# Changing a minibinder against a BclA C-terminal domain

The target is a BclA C-terminal domain-containing protein from Bacillaceae.

Target sequence: MAQLSSCCCNCPSISPQPVFGSLFGSNGAFTATNNTNLIFPTAGPTSGMVAAPAPTNSITIQSFGVYEISFSLTSSTNSTISGVEYYIYINGVQLSVSLISFVDQLDTVAPRNPGGKTILTTLNPNDDITVRSIVLTGTSTYINPTLVVKKIS

Starting binder sequence: GRVKIQMERDGRQHFVNMSKSKFEELLKSEDAKDSILFLALKLFLRKKIKIKKAKVKKISGNIYEVEAEIEDEDGDEEIIIQEVTVTPL

All structures and outcomes here are computed, and none was measured by experiment.

## Round 1: His14Asn

Compared with the parent, meaning the best design so far, does the binder's His14Asn change improve predicted binding?

Prediction: No, binding is on a par. On the binder's second strand, histidine and asparagine both hydrogen-bond to target Ser101, so the smaller polar side chain apparently does the same job. The parent stays.

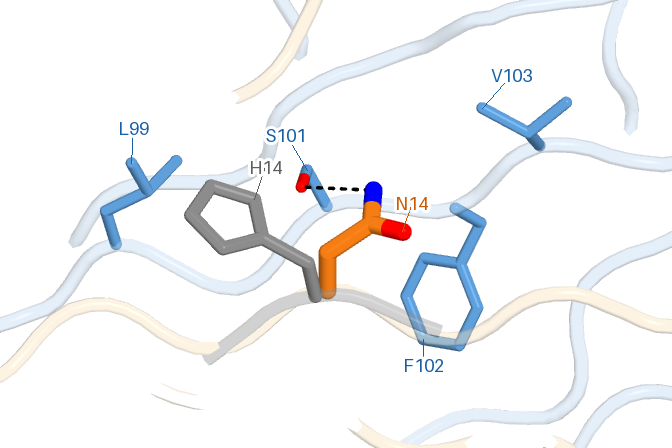
His14Asn near target Ser101, Phe102 and Val103, with the old side chain in gray, the new one in orange and target residues in blue. Each close-up shows one of several predicted models, with close polar atoms joined by dashes; a bond that most other predictions lack is treated as absent in the text.

## Round 2: Val16Asn and Ser19Arg

Would dropping Val16Asn with Ser19Arg mean missing a better binder?

Prediction: No, drop the pair; binding declines. In the parent's second strand, Val16 rests against target Val103, and the Ser19 backbone hydrogen-bonds to target Gln105. The variant cannot be placed reliably on the target, so its contacts are unknown. A polar group beside Val103 or a bulky arginine could be responsible.

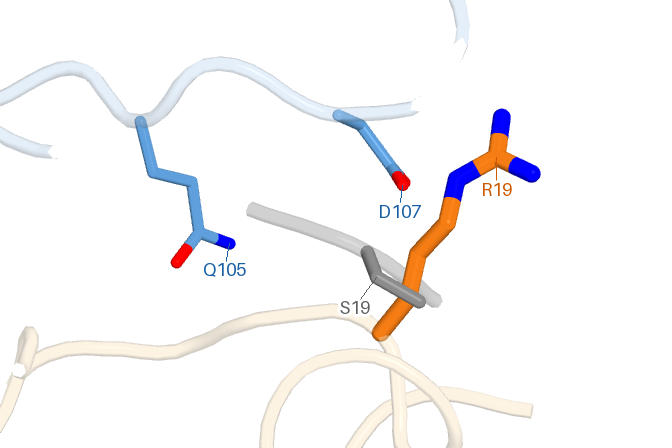
Ser19Arg near target Gln105 and Asp107.

## Round 3: Phe15His

Would you expect Phe15His to loosen the binder's hold on the target?

Prediction: No, it tightens it. Phenylalanine, on the second strand, packs against target Ile100, Phe102 and Gly115. Histidine retains only the Phe102 packing but preserves the backbone hydrogen bonds to target Ser101 and Val103, while binder Lys4 gains a hydrogen bond to target Asn113. A smaller, more polar ring may suit this partly polar surface. Phe15His joins the parent.

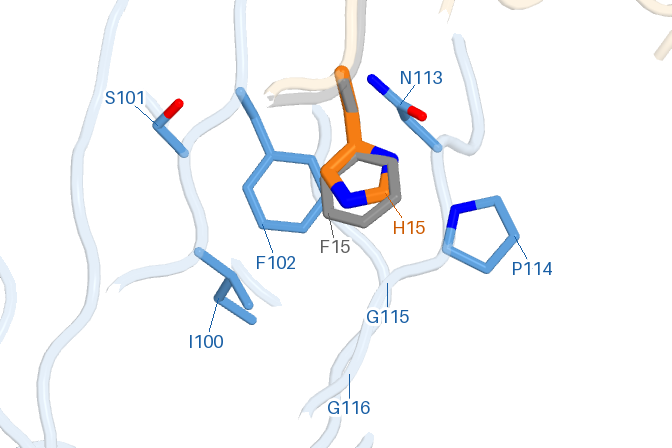
Phe15His near target Ile100, Phe102, Asn113 and Gly115.

## Round 4: Leu89Gln

Does predicted binding get worse or better with Leu89Gln?

Prediction: Much better, most likely. The binder's last residue only grazes target Arg112 as leucine, and Arg112 and Pro114 as glutamine. Elsewhere, binder Arg2 gains packing against target Pro111, and binder Met18 against target Gln105. Glutamine may suit an exposed chain end, though its faint contacts hardly explain so large a gain. The change is carried forward.

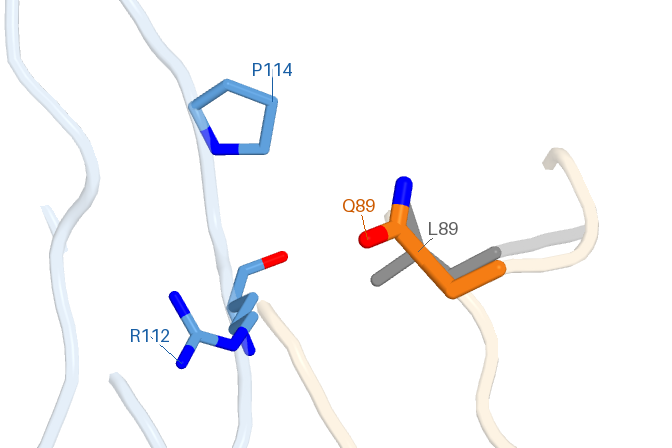
Leu89Gln near target Arg112 and Pro114.

## Round 5: Ile36Gln

Does Ile36Gln improve predicted binding over the parent?

Prediction: No, binding declines sharply. From the binder's second helix, either side chain lies against target Ile81 and Gln105, but the packing just gained by binder Arg2 and Met18 disappears. A polar amide is probably a poor partner for the hydrophobic Ile81. Isoleucine stays.

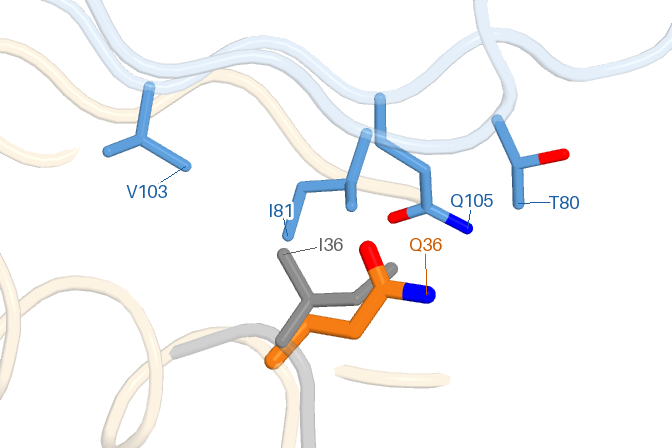
Ile36Gln near target Ile81, Val103 and Gln105.

## Round 6: Leu43Asn

Would setting Leu43Asn aside mean missing a better binder?

Prediction: No, binding declines. This second-helix position touches target Leu136 both before and after, but nearby binder Leu39 loses its contact with target Ile81. The shorter, polar side chain may weaken the helix's hydrophobic packing in this particular parent, which keeps its leucine.

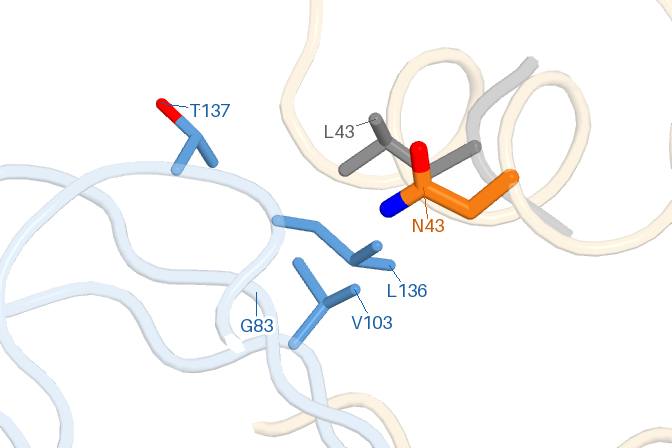
Leu43Asn near target Val103 and Leu136.

## Round 7: Arg2Met

Would you expect Arg2Met to loosen the binder's hold?

Prediction: Yes, it loosens greatly. Arg2, on the first strand, hydrogen-bonds to the backbone of target Gln105 and Val109 and leans on Pro111. Methionine instead packs against target Gln105 and Asp107, and binder Asn17 gains contact with target Asp104. Methionine's side chain cannot donate hydrogen bonds to backbone carbonyls, which probably explains the loss. Arginine stays.

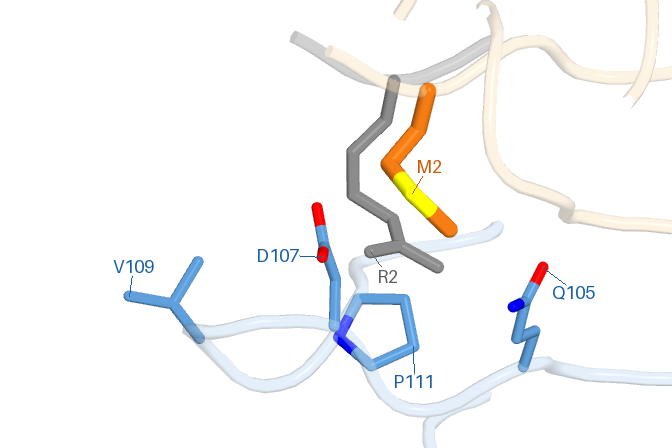
Arg2Met near target Gln105, Asp107, Val109 and Pro111.

## Round 8: Lys4Arg

Is predicted binding worse or better with Lys4Arg?

Prediction: Most likely neither. First-strand Lys4 hydrogen-bonds to target Asn113 and the Pro114 backbone, and also packs against Pro114. Arginine keeps only the packing, and binder Met18 loses contact with target Gln105. A new hydrogen bond from binder Gln89 to the target's Arg112 backbone may compensate. The parent is unchanged.

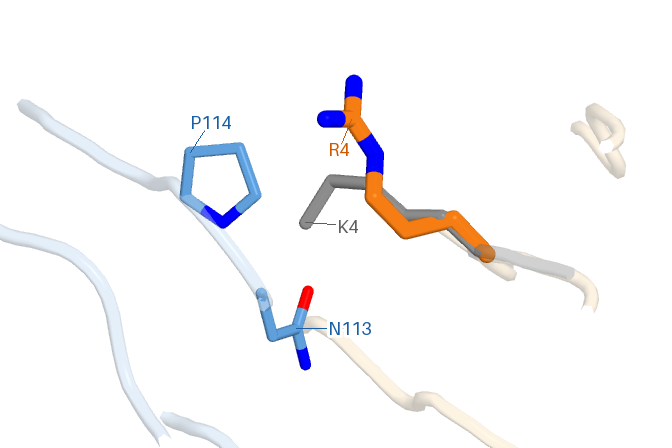
Lys4Arg near target Asn113 and Pro114.

## Round 9: Met18Ala

Compared with the parent, does Met18Ala improve predicted binding?

Prediction: No, binding falls steeply. Met18 reaches from the second strand to pack against target Gln105, which alanine scarcely reaches. The long side chain probably fills space at the interface and may also support the binder's fold. Methionine is retained.

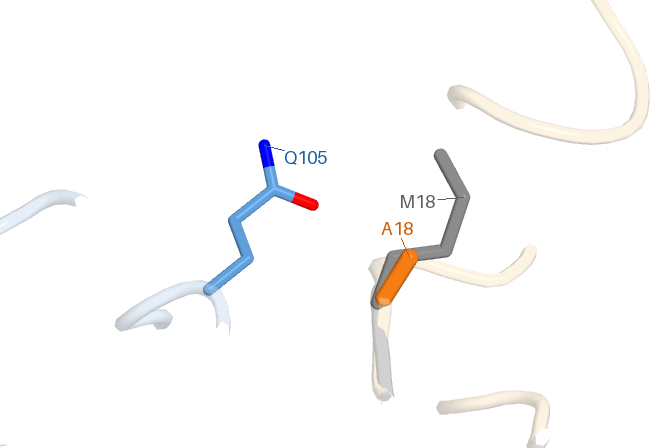
Met18Ala near target Gln105.

## Round 10: His14Ser and Phe44Tyr

Would discarding His14Ser with Phe44Tyr mean losing a better binder?

Prediction: No, discard the pair; binding declines. Serine keeps histidine's hydrogen bond to target Ser101. On the second helix, Phe44 packs against target Ser101 and Val103, whereas tyrosine makes no lasting contact. Binder Gln13 gains backbone hydrogen bonds, but binder Arg2 and Leu39 lose packing. Tyrosine's added hydroxyl may fit poorly, although neither change is tested alone.

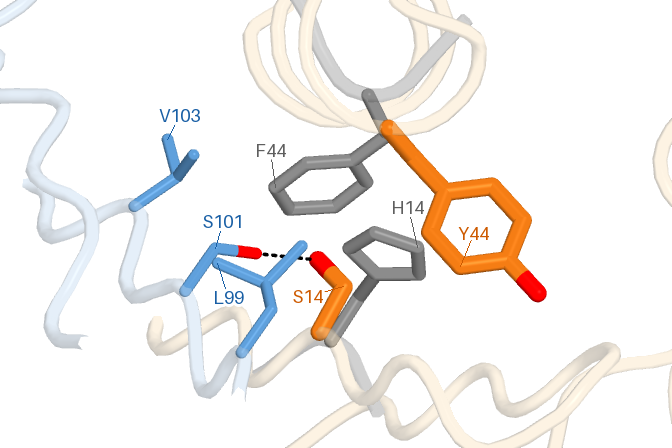
His14Ser and Phe44Tyr near target Leu99, Ser101 and Val103.

## Round 11: Asn17Tyr

Should Asn17Tyr be expected to loosen the binder's hold?

Prediction: Yes, it loosens severely. Asn17 pairs its second-strand backbone with target Val103 and Gln105 while packing against Pro111 and Asn113. With tyrosine, no dependable bound arrangement emerges. The large ring may not fit beside the target's loop, which would disrupt the strand pairing. Asparagine stays.

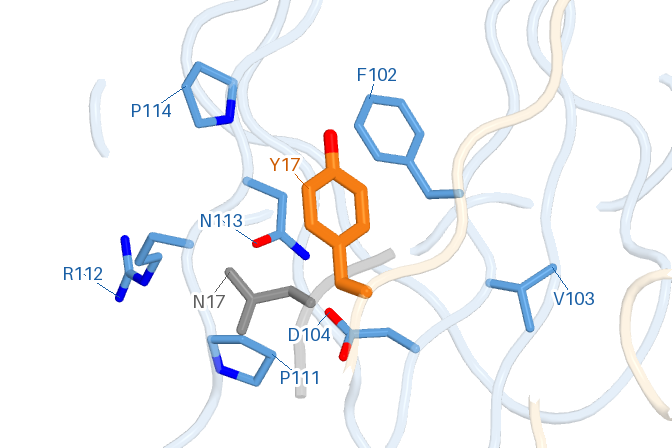
Asn17Tyr near target Val103, Pro111 and Asn113.

## Round 12: His14Met

Does His14Met make predicted binding worse or better?

Prediction: Better, most likely. Histidine's hydrogen bond to target Ser101 gives way to methionine packing along Ser101, Phe102 and Val103, although binder Leu39 loses contact with target Ile81. Asparagine kept that bond without any gain, so a flexible, nonpolar side chain covering more of the target strand seems more useful. His14Met enters the parent.

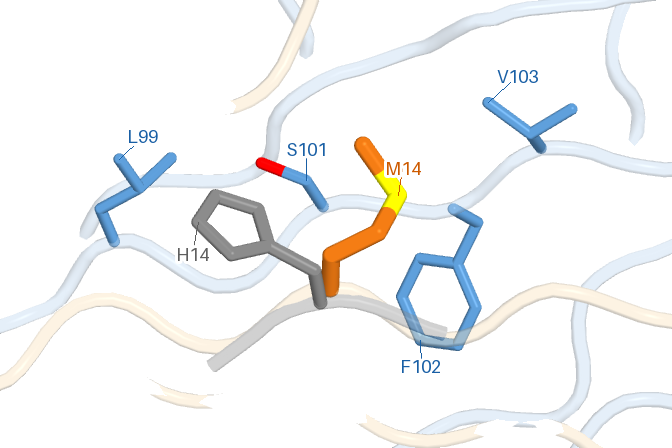
His14Met near target Ser101, Phe102 and Val103.

## Round 13: Ile36Gln

Against the parent that now carries Met14, does Ile36Gln improve predicted binding?

Prediction: No, binding again declines sharply. Isoleucine touches target Ile81, Val103 and Gln105; glutamine loses Val103, and binder Met14 loses its packing. Binder Glu8 gains a salt bridge to target Lys117, and binder Arg12 gains hydrogen bonds to target Ser96, but these apparently cannot offset a polar group on the hydrophobic patch. The change is rejected.

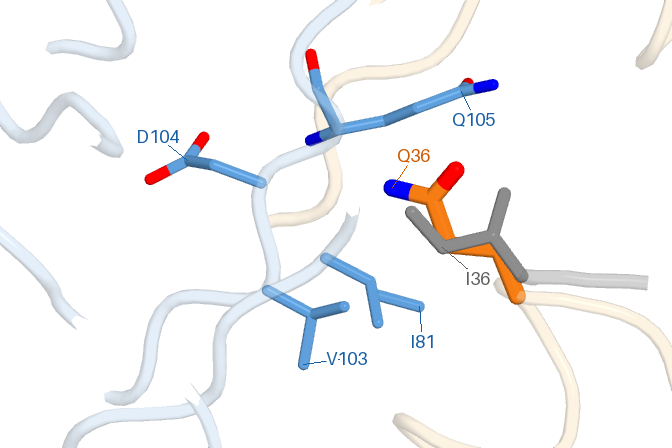
Ile36Gln near target Ile81, Val103 and Gln105.

## Round 14: Ala32Pro and Leu43Asn

Would passing over Ala32Pro with Leu43Asn mean missing a better binder?

Prediction: Yes, keep the pair; it binds better. Loop position 32 makes no persistent target contact as either residue, and position 43 still touches target Leu136. Binder Arg12 gains hydrogen bonds to target Ser96 and packing against Val97, while binder Met14 loses its packing.

Similar shifts accompanied the decline in round 13, so they do not explain this gain by themselves. Proline may stiffen the loop before the second helix. However, it is never tested alone, and Leu43Asn fared worse alone in a different parent, so the credit belongs to the pair, which is carried forward.

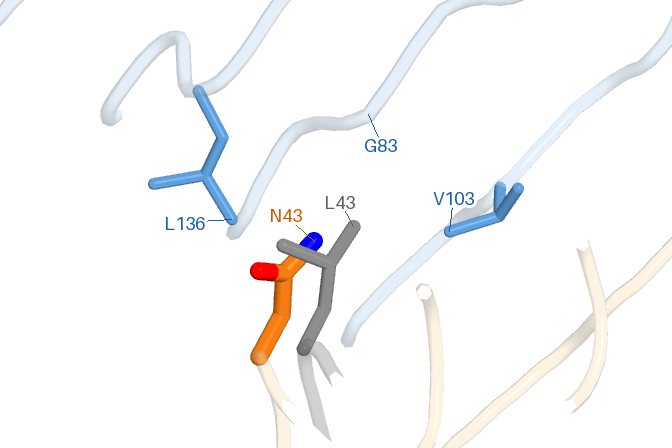
Leu43Asn near target Val103 and Leu136.

## Round 15: Ile36Gln

With Pro32 and Asn43 in the parent, would you expect Ile36Gln to loosen the hold?

Prediction: Yes, it loosens greatly. Isoleucine contacts target Ile81 and Gln105, and glutamine only Ile81. Binder Asn17 loses packing against target Pro111, and binder Ser19 its backbone hydrogen bond to target Gln105. Binder Arg2 gains a salt bridge to target Asp107, and binder Val16 packs against target Val103. The side effects differ between parents, so the amide's polarity is the likeliest common cause. Isoleucine remains.

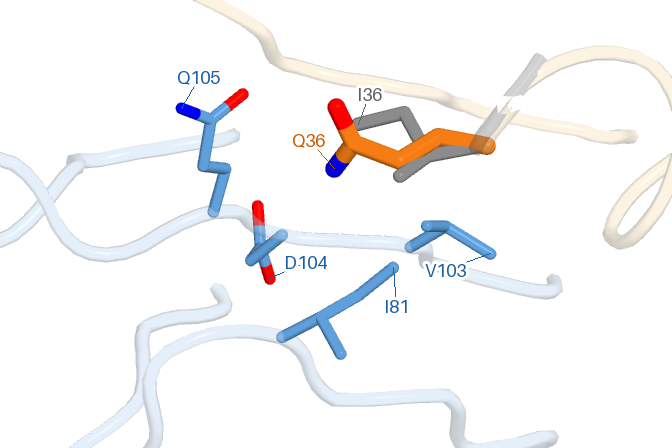
Ile36Gln near target Ile81, Val103 and Gln105.

## Round 16: Asp31Asn

Does predicted binding get worse or better with Asp31Asn?

Prediction: Most likely neither. This loop position has no consistent contact with the target in either form, so removing its charge probably matters little. Binder Lys22 loses packing against target Gln105, with no evident cost. The parent stands.

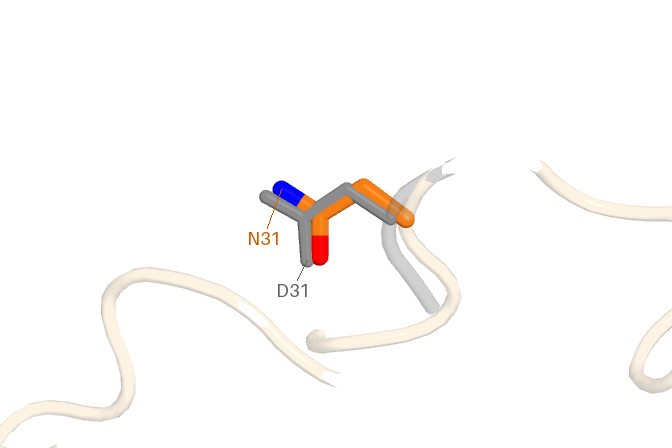
Asp31Asn, with no target residue close enough to be drawn.

## The best design and what the target wants

The best design comes from round 14 and carries His14Met, Phe15His, Ala32Pro, Leu43Asn and Leu89Gln. It is predicted to bind far better than the starting design, with a confidently modelled interface.

Final binder sequence: GRVKIQMERDGRQMHVNMSKSKFEELLKSEDPKDSILFLALKNFLRKKIKIKKAKVKKISGNIYEVEAEIEDEDGDEEIIIQEVTVTPQ

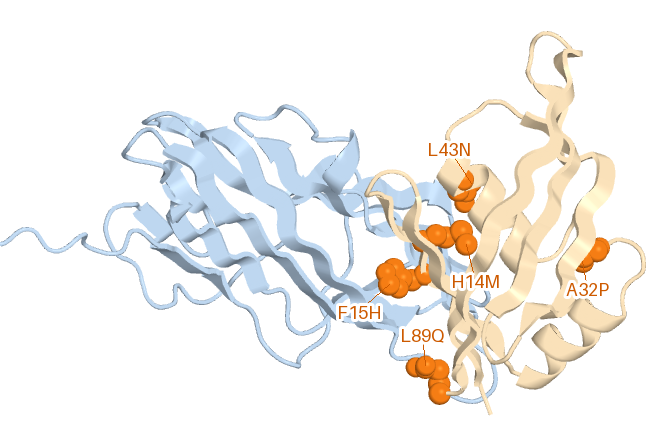
The whole final complex, with the target in pale blue, the binder in pale orange and side chains that differ from the start as orange spheres.

The predictions favor a binder strand that pairs its backbone with target Leu99, Ser101, Val103 and Gln105, here through Gln13, His15 and Asn17. Along that strand, they favor methionine at 14, histidine over phenylalanine at 15, a compact asparagine at 17 and a long methionine at 18 to reach target Gln105.

Around the strand, they favor Arg2 as a hydrogen-bond donor to the target's backbone and hydrophobic Ile36 against target Ile81. Lysine and arginine serve about equally at 4, and glutamine is preferred to leucine at 89. Asn43 is supported only in a design that also has Pro32 and Met14.

The changes the predictions most strongly disfavor are glutamine at 36, methionine at 2, alanine at 18 and tyrosine at 17. The pairs Val16Asn with Ser19Arg and His14Ser with Phe44Tyr are also best avoided.